The nanobody covered a helical surface on a flagellar protein from the Calidifontibacillus/Schinkia group, where tyrosines, leucines and a valine lay among many glutamines and charged side chains. It reached this surface through its CDR2 and CDR3 loops and part of its framework. All structures and binding outcomes described here were computed by a prediction model, not measured.

Target sequence: MSVIQELYQITEALYREVQKQESKDNREEQIERINKLLEDRQNLLDMRLQPPFNEEENKLGQQMVQLNQVIDSQLQKIFADIKMDIKELKVKRAKSTLYSNPYESLSMDGMFFDKRN

Starting nanobody: EVQLLESGGGEVQPGGSLRLSCAASGFTDSDYIMSWYRQAPGKQREWVSHIFDVGLTLYAESVKGRFTISRDNAKNTLYLQMSSLRAEDTAVYYCARRRNSGSIEPQVWGQGTLVTVKP

A model of the two together, with the target as the first chain:
Amino acid sequence: MSVIQELYQITEALYREVQKQESKDNREEQIERINKLLEDRQNLLDMRLQPPFNEEENKLGQQMVQLNQVIDSQLQKIFADIKMDIKELKVKRAKSTLYSNPYESLSMDGMFFDKRN
Amino acid sequence: EVQLLESGGGEVQPGGSLRLSCAASGFTDSDYIMSWYRQAPGKQREWVSHIFDVGLTLYAESVKGRFTISRDNAKNTLYLQMSSLRAEDTAVYYCARRRNSGSIEPQVWGQGTLVTVKP
Repeated sequence: MSVIQELYQITEALYREVQKQESKDNREEQIERINKLLEDRQNLLDMRLQPPFNEEENKLGQQMVQLNQVIDSQLQKIFADIKMDIKELKVKRAKSTLYSNPYESLSMDGMFFDKRN
Repeated sequence: EVQLLESGGGEVQPGGSLRLSCAASGFTDSDYIMSWYRQAPGKQREWVSHIFDVGLTLYAESVKGRFTISRDNAKNTLYLQMSSLRAEDTAVYYCARRRNSGSIEPQVWGQGTLVTVKP
């Protein structure tokens, strides 16, 4: 299986994961699965893709561009939900004690995103 | 046993339209991606379009804007509406089905239907 085919499989798995309508109780597991898929994709990208690509590889690339547009849109929706939940947690903790937010390292801008999003 | 049967191929003038159909038989659920591929004489089979189990449609750049993939789940039928046909669209068109997970290669293929765009 070529690196492009593996990249496509991960991109399709990402597409399916971000489309899931998870309850808040299961969202943490969904985020873990997304982060693992993003990490695996980055590892494939770091393997240096070797142009020129053949016609089949170019067609997979065309498909991945279209899939990524949907993935990016859905990730932004998931981020918005997480940002709201973190805001609610900070209000509760400000009332009770000084306490570091366990989600402080997960900003909406830094949630295992390429910063170029 | 799942079988795919294409129909609707034929001869057409440049700029014309055709609608291809692919009837699926056998027991299936809705967890499959359906696709059209084509193979011109002397060329490798190439992807044309996908329709995903959740409705997303993808198109090869060469057909985007001219071809429309759709499906009727109640009839287990896949369609390809082709318009603004060109000589380079001449090919045997194949319907294909794959699972929505695992291998990206189709597991079930139809026998093909010939589309000829006369110069």

Residues are numbered sequentially along each chain, not by an antibody scheme, and belong to the binder unless marked as the target's. Each design was made from, and compared with, the parent sequence, meaning the best one so far.

## Design 1: Phe52Gln, Leu56Pro, Leu58Gly

Phe52Gln, Leu56Pro and Leu58Gly replaced hydrophobic CDR2 residues that together covered target Glu12, Tyr15, Gln63, Gln66, Leu67 and Val70. The design ranked far lower and could not be placed reliably. Lost nonpolar surface was a likely cause, though proline and glycine may also have disturbed the backbone.

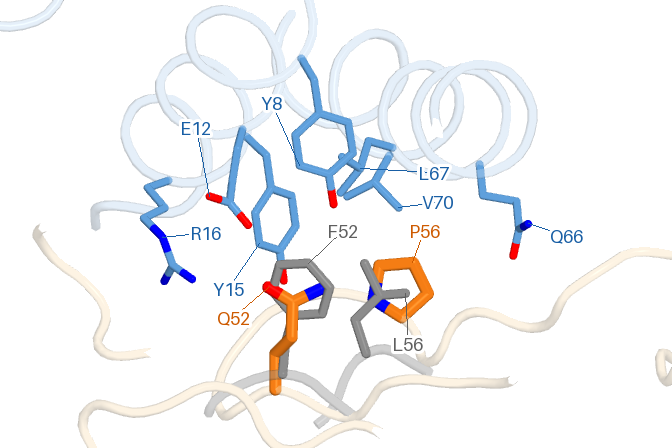
Phe52Gln and Leu56Pro overlaid on the parent pose near target Glu12, Tyr15, Leu67 and Val70, with old side chains gray, new ones orange and target residues blue. These views use one predicted model apiece and draw its polar contacts as dashes; the text follows the consensus of the predictions, so the two can differ.

## Design 2: Leu58Ser, Arg98Lys

Leu58Ser changed a residue lying against target Gln63, Gln66 and Leu67, while Arg98Lys changed the salt-bridge partner of target Glu12. The calculation strongly disfavored the pair and gave no dependable pose. Serine offers little packing surface, and lysine keeps arginine's charge without its hydrogen-bonding geometry, so either could have contributed.

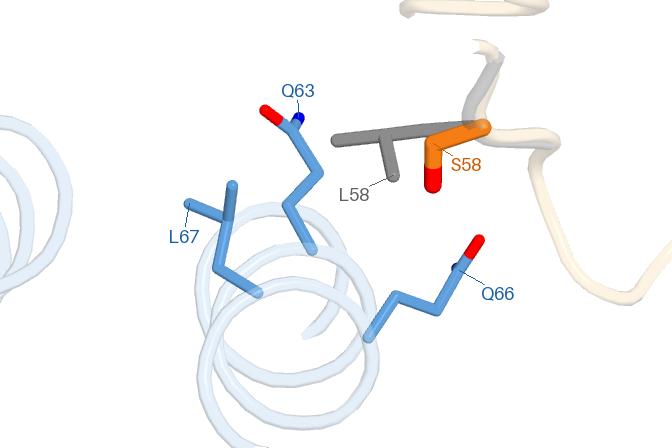
Leu58Ser on the parent pose, beside target Gln63, Gln66 and Leu67.

## Design 3: Leu58Phe

Leu58Phe alone enlarged the side chain facing target Gln63, Gln66 and Leu67. This design was expected to be a weaker binder. The nanobody adopted a different pose, with Phe58 against target Gln5, Tyr8, Gln9 and Leu60, suggesting that the ring fitted poorly where leucine had been.

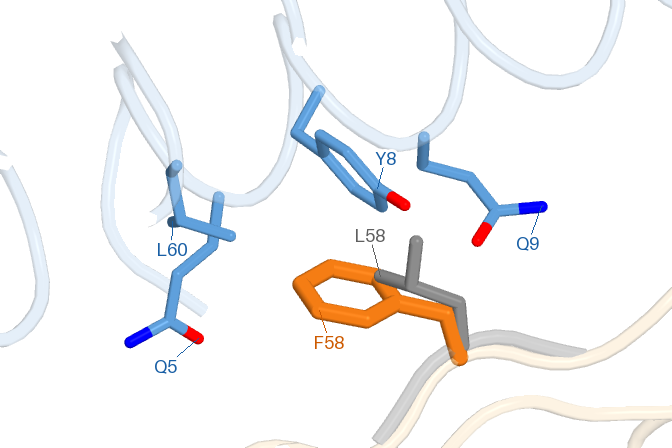
Leu58Phe with the parent laid onto the new pose, near target Gln5, Tyr8, Gln9 and Leu60.

## Design 4: Leu56Glu, Gly102Met

Leu56Glu altered a contact with target Tyr15 and Val70, and Gly102Met a CDR3 residue with a backbone hydrogen bond to target Gln9. The result was inferior by the score, and its pose was uncertain. A charge may have suited the nonpolar patch poorly, or the loop may have needed glycine's flexibility.

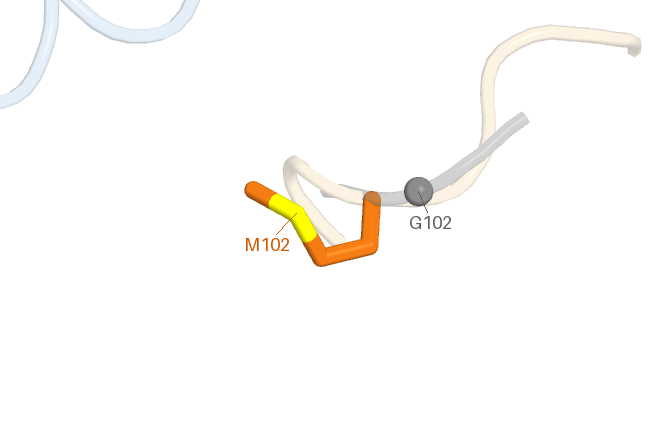
Gly102Met on the parent pose, with no target residue close enough to draw.

## Design 5: Leu58Ile, Ile104Pro

Leu58Ile reshaped the contact with target Gln63, Gln66 and Leu67, while Ile104Pro replaced a CDR3 side chain resting on target Gln5, Tyr8, Gln9 and Leu60. Together they were predicted to be harmful. No trustworthy pose emerged, but proline plausibly reduced that broad contact and constrained the loop.

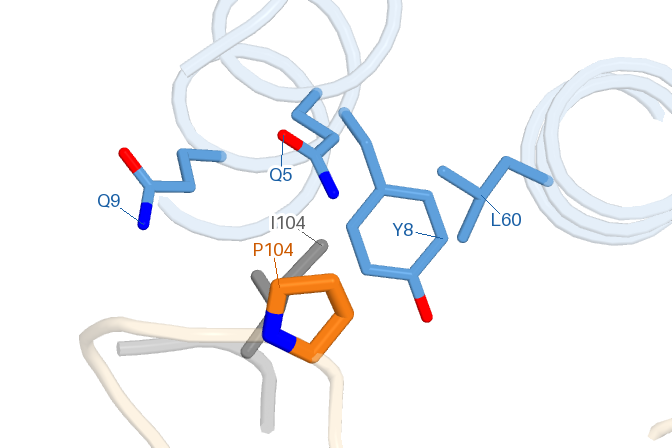
Ile104Pro beside target Gln5, Tyr8, Gln9 and Leu60.

## Design 6: Leu56Phe, Gly102Lys

Leu56Phe and Gly102Lys added bulk where leucine had met target Tyr15 and Val70 and glycine had hydrogen-bonded to target Gln9. The design ranked far below the parent sequence. Crowding at either site was possible, although there were no reliable contacts to show it.

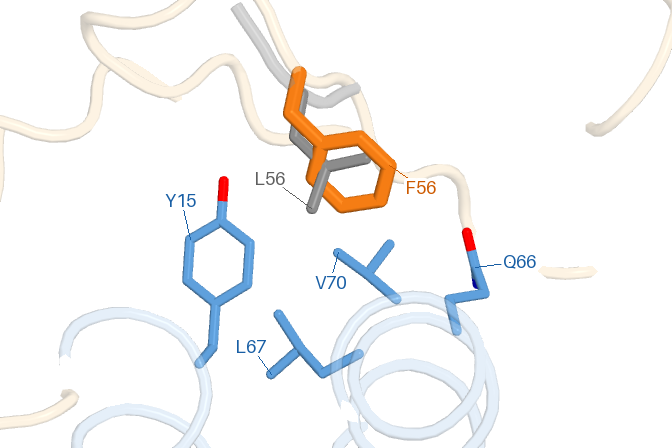
Leu56Phe on the parent pose, near target Tyr15, Gln66, Leu67 and Val70.

## Design 7: Ile33Leu, Leu58Asp

Ile33Leu changed a CDR1 residue that only grazed target Glu12 and Arg16, and Leu58Asp replaced the leucine against target Gln63, Gln66 and Leu67. A much weaker binder was predicted, with no settled pose. Burying a carboxylate beside a leucine is costly and may explain the drop, though its effect was not isolated.

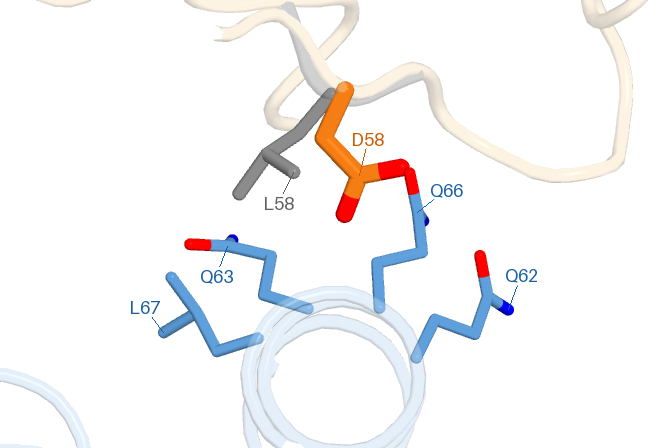
Leu58Asp on the parent pose, near target Gln62, Gln63, Gln66 and Leu67.

## Design 8: Leu56Val, Asn100Tyr, Gly102Ser

Leu56Val shortened the side chain on target Tyr15 and Val70. Asn100Tyr and Gly102Ser changed residues with backbone hydrogen bonds to target Arg16 and Gln9, respectively. The calculation disfavored the combination and left its placement unclear. Shorter reach in CDR2 or an altered CDR3 shape could have been responsible.

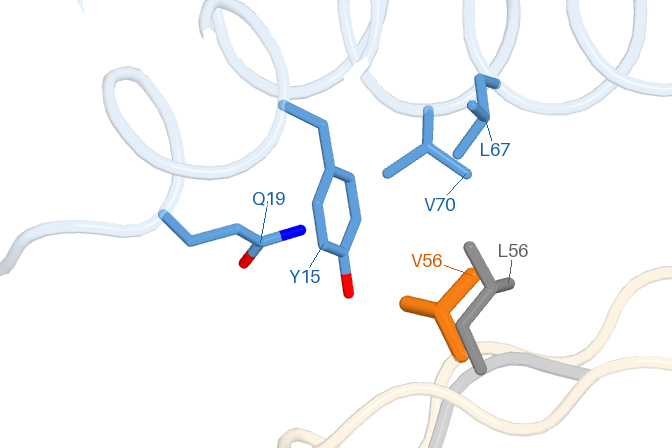
Leu56Val near target Tyr15, Gln19, Leu67 and Val70.

## Design 9: Ile33Leu, His50Phe, Leu58Asn

Ile33Leu, at the edge of the interface, was combined with His50Phe and Leu58Asn. Both old CDR2 residues had lain against target Gln63, and His50 had also hydrogen-bonded to it. The design was far inferior by the score and had no credible pose. Phenylalanine cannot make that bond, and asparagine probably packed less well than leucine.

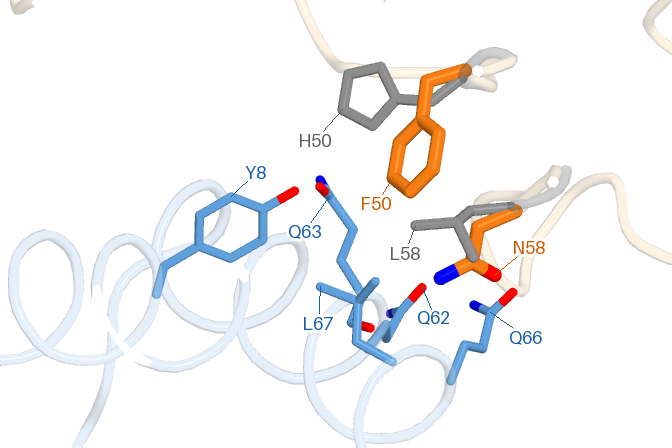
Leu58Asn and His50Phe on the parent pose, near target Tyr8, Gln63, Gln66 and Leu67.

## Design 10: Ile33Val, Leu58Ile

Ile33Val trimmed the residue brushing target Glu12 and Arg16, and Leu58Ile moved the branch point of the side chain on target Gln63, Gln66 and Leu67. This design ranked higher and became the parent sequence.

Val33 remained peripheral, while Ile58 kept both target glutamines but lost target Leu67, so the contacts did not explain the gain. Isoleucine's acceptance here hinted that proline had been the problem in design 5.

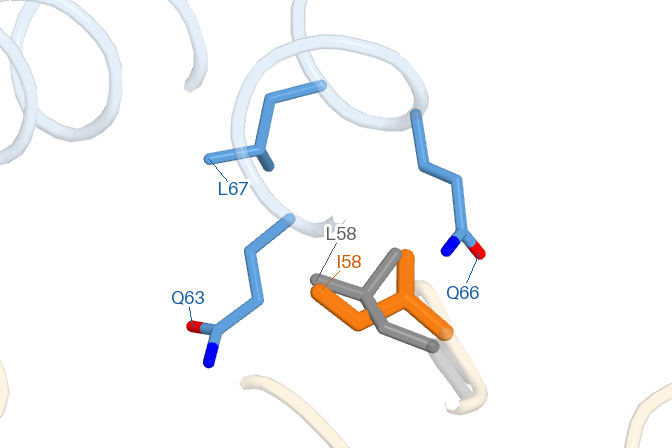
Leu58Ile beside target Gln63, Gln66 and Leu67.

## Design 11: Arg98Leu

Arg98Leu replaced an arginine that, in the new parent, hydrogen-bonded to target Tyr8 and formed a salt bridge with target Glu12, while lying near the like charge of target Arg16. The substitution was predicted to be very harmful, and the pose became unreliable. Leucine can make neither polar bond, which suggested that these outweighed any repulsion.

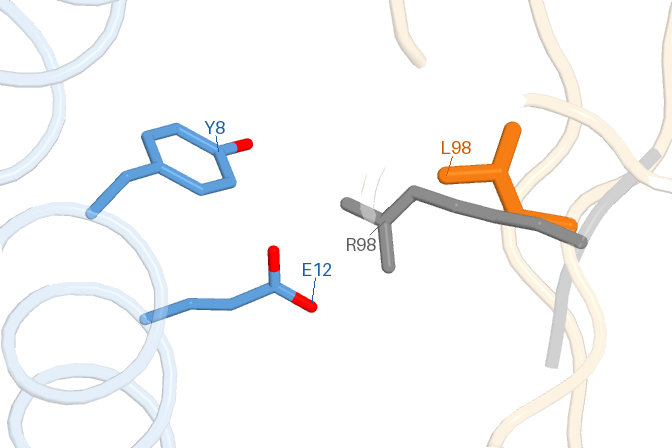
Arg98Leu on the parent pose, facing target Tyr8 and Glu12.

## Design 12: Tyr59Phe, Arg98Met, Ser103Thr

Arg98Met changed the partner of target Tyr8 and Glu12. It came with Tyr59Phe, at a backbone hydrogen bond to target Gln66, and Ser103Thr, at a glancing contact with target Gln9. The design ranked far lower, without a clear pose. Losing arginine's charge seemed the likeliest cause, given design 11.

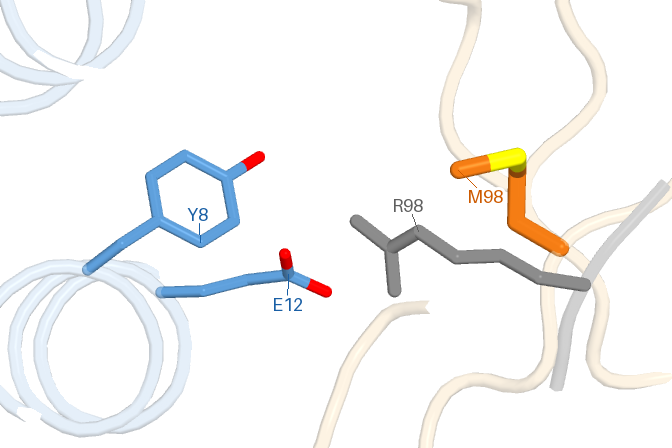
Arg98Met on the parent pose, facing target Tyr8 and Glu12.

## Design 13: Phe52Tyr, Val54Leu

Phe52Tyr added a hydroxyl to the ring against target Glu12, Tyr15 and Leu67, and Val54Leu lengthened another side chain on target Tyr15. The pair was heavily disfavored by the calculation. Its contacts could not be established, but either larger residue might have crowded the target tyrosine.

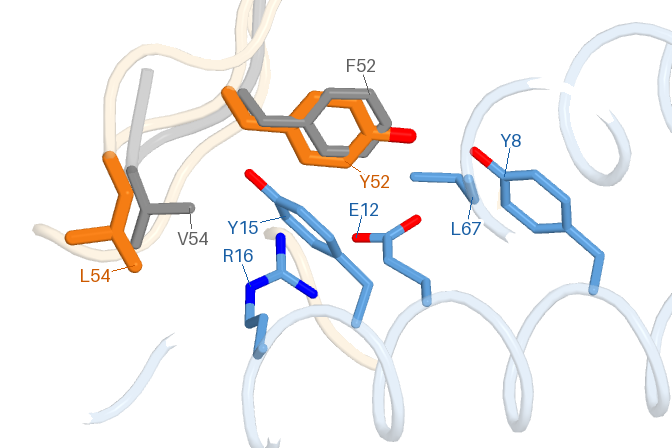
Phe52Tyr and Val54Leu on the parent pose, near target Glu12, Tyr15, Arg16 and Leu67.

## Design 14: Asp53Glu

Asp53Glu lengthened the CDR2 acid that formed a salt bridge with target Arg16. The design was expected to be a much weaker binder and gave no dependable pose. Since the charge was unchanged, the extra length or flexibility was probably at fault.

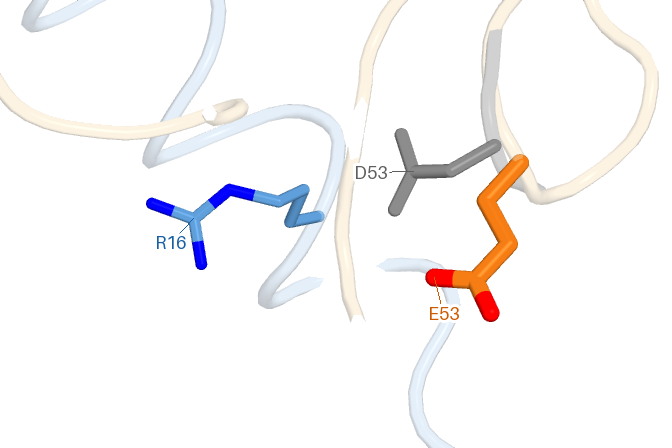
Asp53Glu beside target Arg16.

## Design 15: Gln107Asp

Gln107Asp put an acid at a CDR3 position that had no lasting contact with the target. It was superior by the score and was carried forward. Asp107 made no consistent contact either, and Ile104 lost its contact with target Leu60. The interface thus offered no explanation, although an indirect effect on the loop was possible.

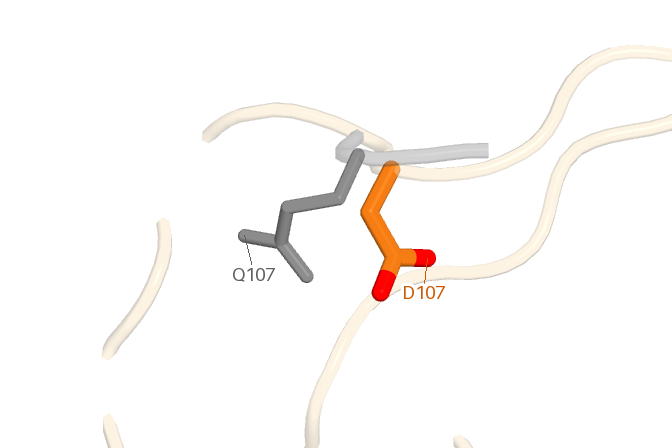
Gln107Asp, with no target residue close enough to draw.

## Design 16: His50Gln, Arg98Met, Ile104Asn

His50Gln and Arg98Met replaced the polar partners of target Gln63, Tyr8 and Glu12, and Ile104Asn replaced the side chain on target Gln5, Tyr8 and Gln9. The design ranked far lower.

In a shifted pose, Gln50 only skimmed target Tyr8 and Gln63, and Met98 had no stable partner. Asn104 met target Tyr8 and Leu60 and hydrogen-bonded to target Gln63. Elsewhere, Glu46 lost its salt bridge to target Lys59, and Asn100 its backbone bond to target Arg16. The new contacts apparently could not offset these losses.

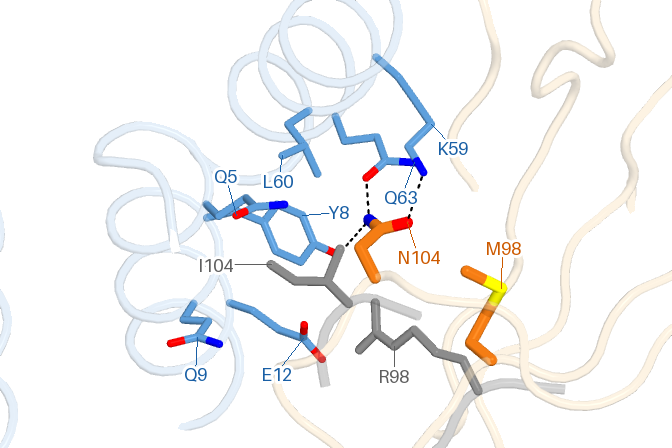
Ile104Asn and Arg98Met near target Tyr8, Glu12, Leu60 and Gln63.

## Design 17: Val54Leu

Val54Leu, this time alone, extended the residue resting on target Tyr15. The calculation strongly disfavored it. Leu54 touched target Glu12, Tyr15 and Arg16, but in a different pose, suggesting that it did not fit the original arrangement. This substitution could therefore have been enough to account for design 13.

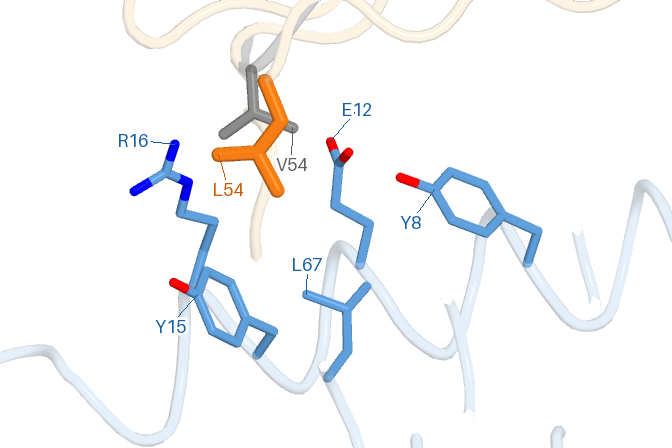
Val54Leu with the parent laid onto the new pose, near target Glu12, Tyr15 and Arg16.

## Design 18: Asp53Ser, Val54Asp, Ile58Leu

Asp53Ser replaced the salt-bridge partner of target Arg16, Val54Asp changed the contact with target Tyr15, and Ile58Leu returned leucine to the site on target Gln63 and Gln66. The design was expected to be a stronger binder, and all three substitutions were kept.

Ser53 had no persistent contact, but Asp54 both lay against target Tyr15 and hydrogen-bonded to it. Leu58 regained target Leu67, while Leu56 lost target Val70. A tyrosine offers a hydroxyl as well as a ring, so a short acid may have suited it, though no substitution could be credited alone. The salt bridge to target Arg16 was evidently dispensable in this combination.

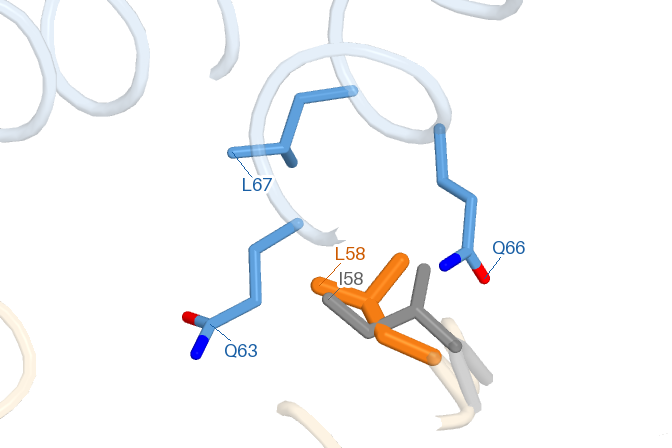
Ile58Leu beside target Gln63, Gln66 and Leu67.

## What the predictions favored

Design 18 was the best overall and ranked far higher than the start, with a confidently predicted interface. It differed from the start by Ile33Val, Asp53Ser, Val54Asp and Gln107Asp.

Final nanobody: EVQLLESGGGEVQPGGSLRLSCAASGFTDSDYVMSWYRQAPGKQREWVSHIFSDGLTLYAESVKGRFTISRDNAKNTLYLQMSSLRAEDTAVYYCARRRNSGSIEPDVWGQGTLVTVKP

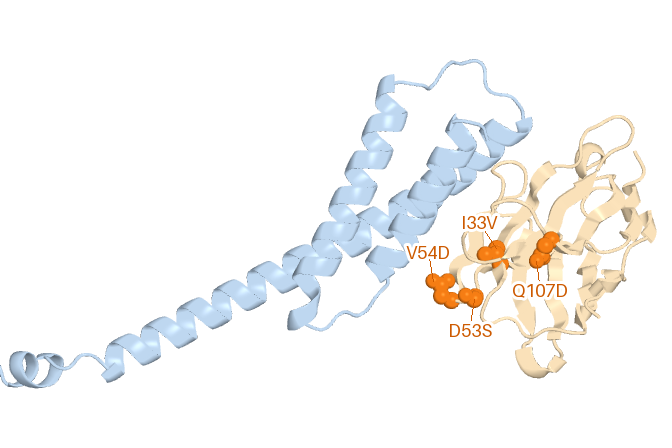
The whole final complex, with the target pale blue, the binder pale orange and side chains that differ from the start as orange spheres.

The predictions favored a hydrophobic CDR2 face, with Phe52 on target Glu12 and Leu67, Leu56 on target Tyr15, and leucine or isoleucine at position 58 against target Gln63 and Gln66. In CDR3, Ile104 extended the packing to target Gln5 and Tyr8. Support for positions 52, 56 and 104 came only from their contacts and from combined substitutions.

Among polar residues, the clearest preference was for Arg98, paired with target Glu12 and Tyr8. The best design also had hydrogen bonds from His50 to target Gln63 and from Asp54 to target Tyr15, with framework Glu46 and Trp47 engaging target Lys59.

The calculation disfavored uncharged replacements for Arg98, phenylalanine at position 58, and every design with glycine or a small polar residue there. Designs that replaced Gly102 also ranked lower. Even one added carbon, as in Asp53Glu or Val54Leu, was predicted to be very harmful, so short side chains were preferred beside target Tyr15 and Arg16.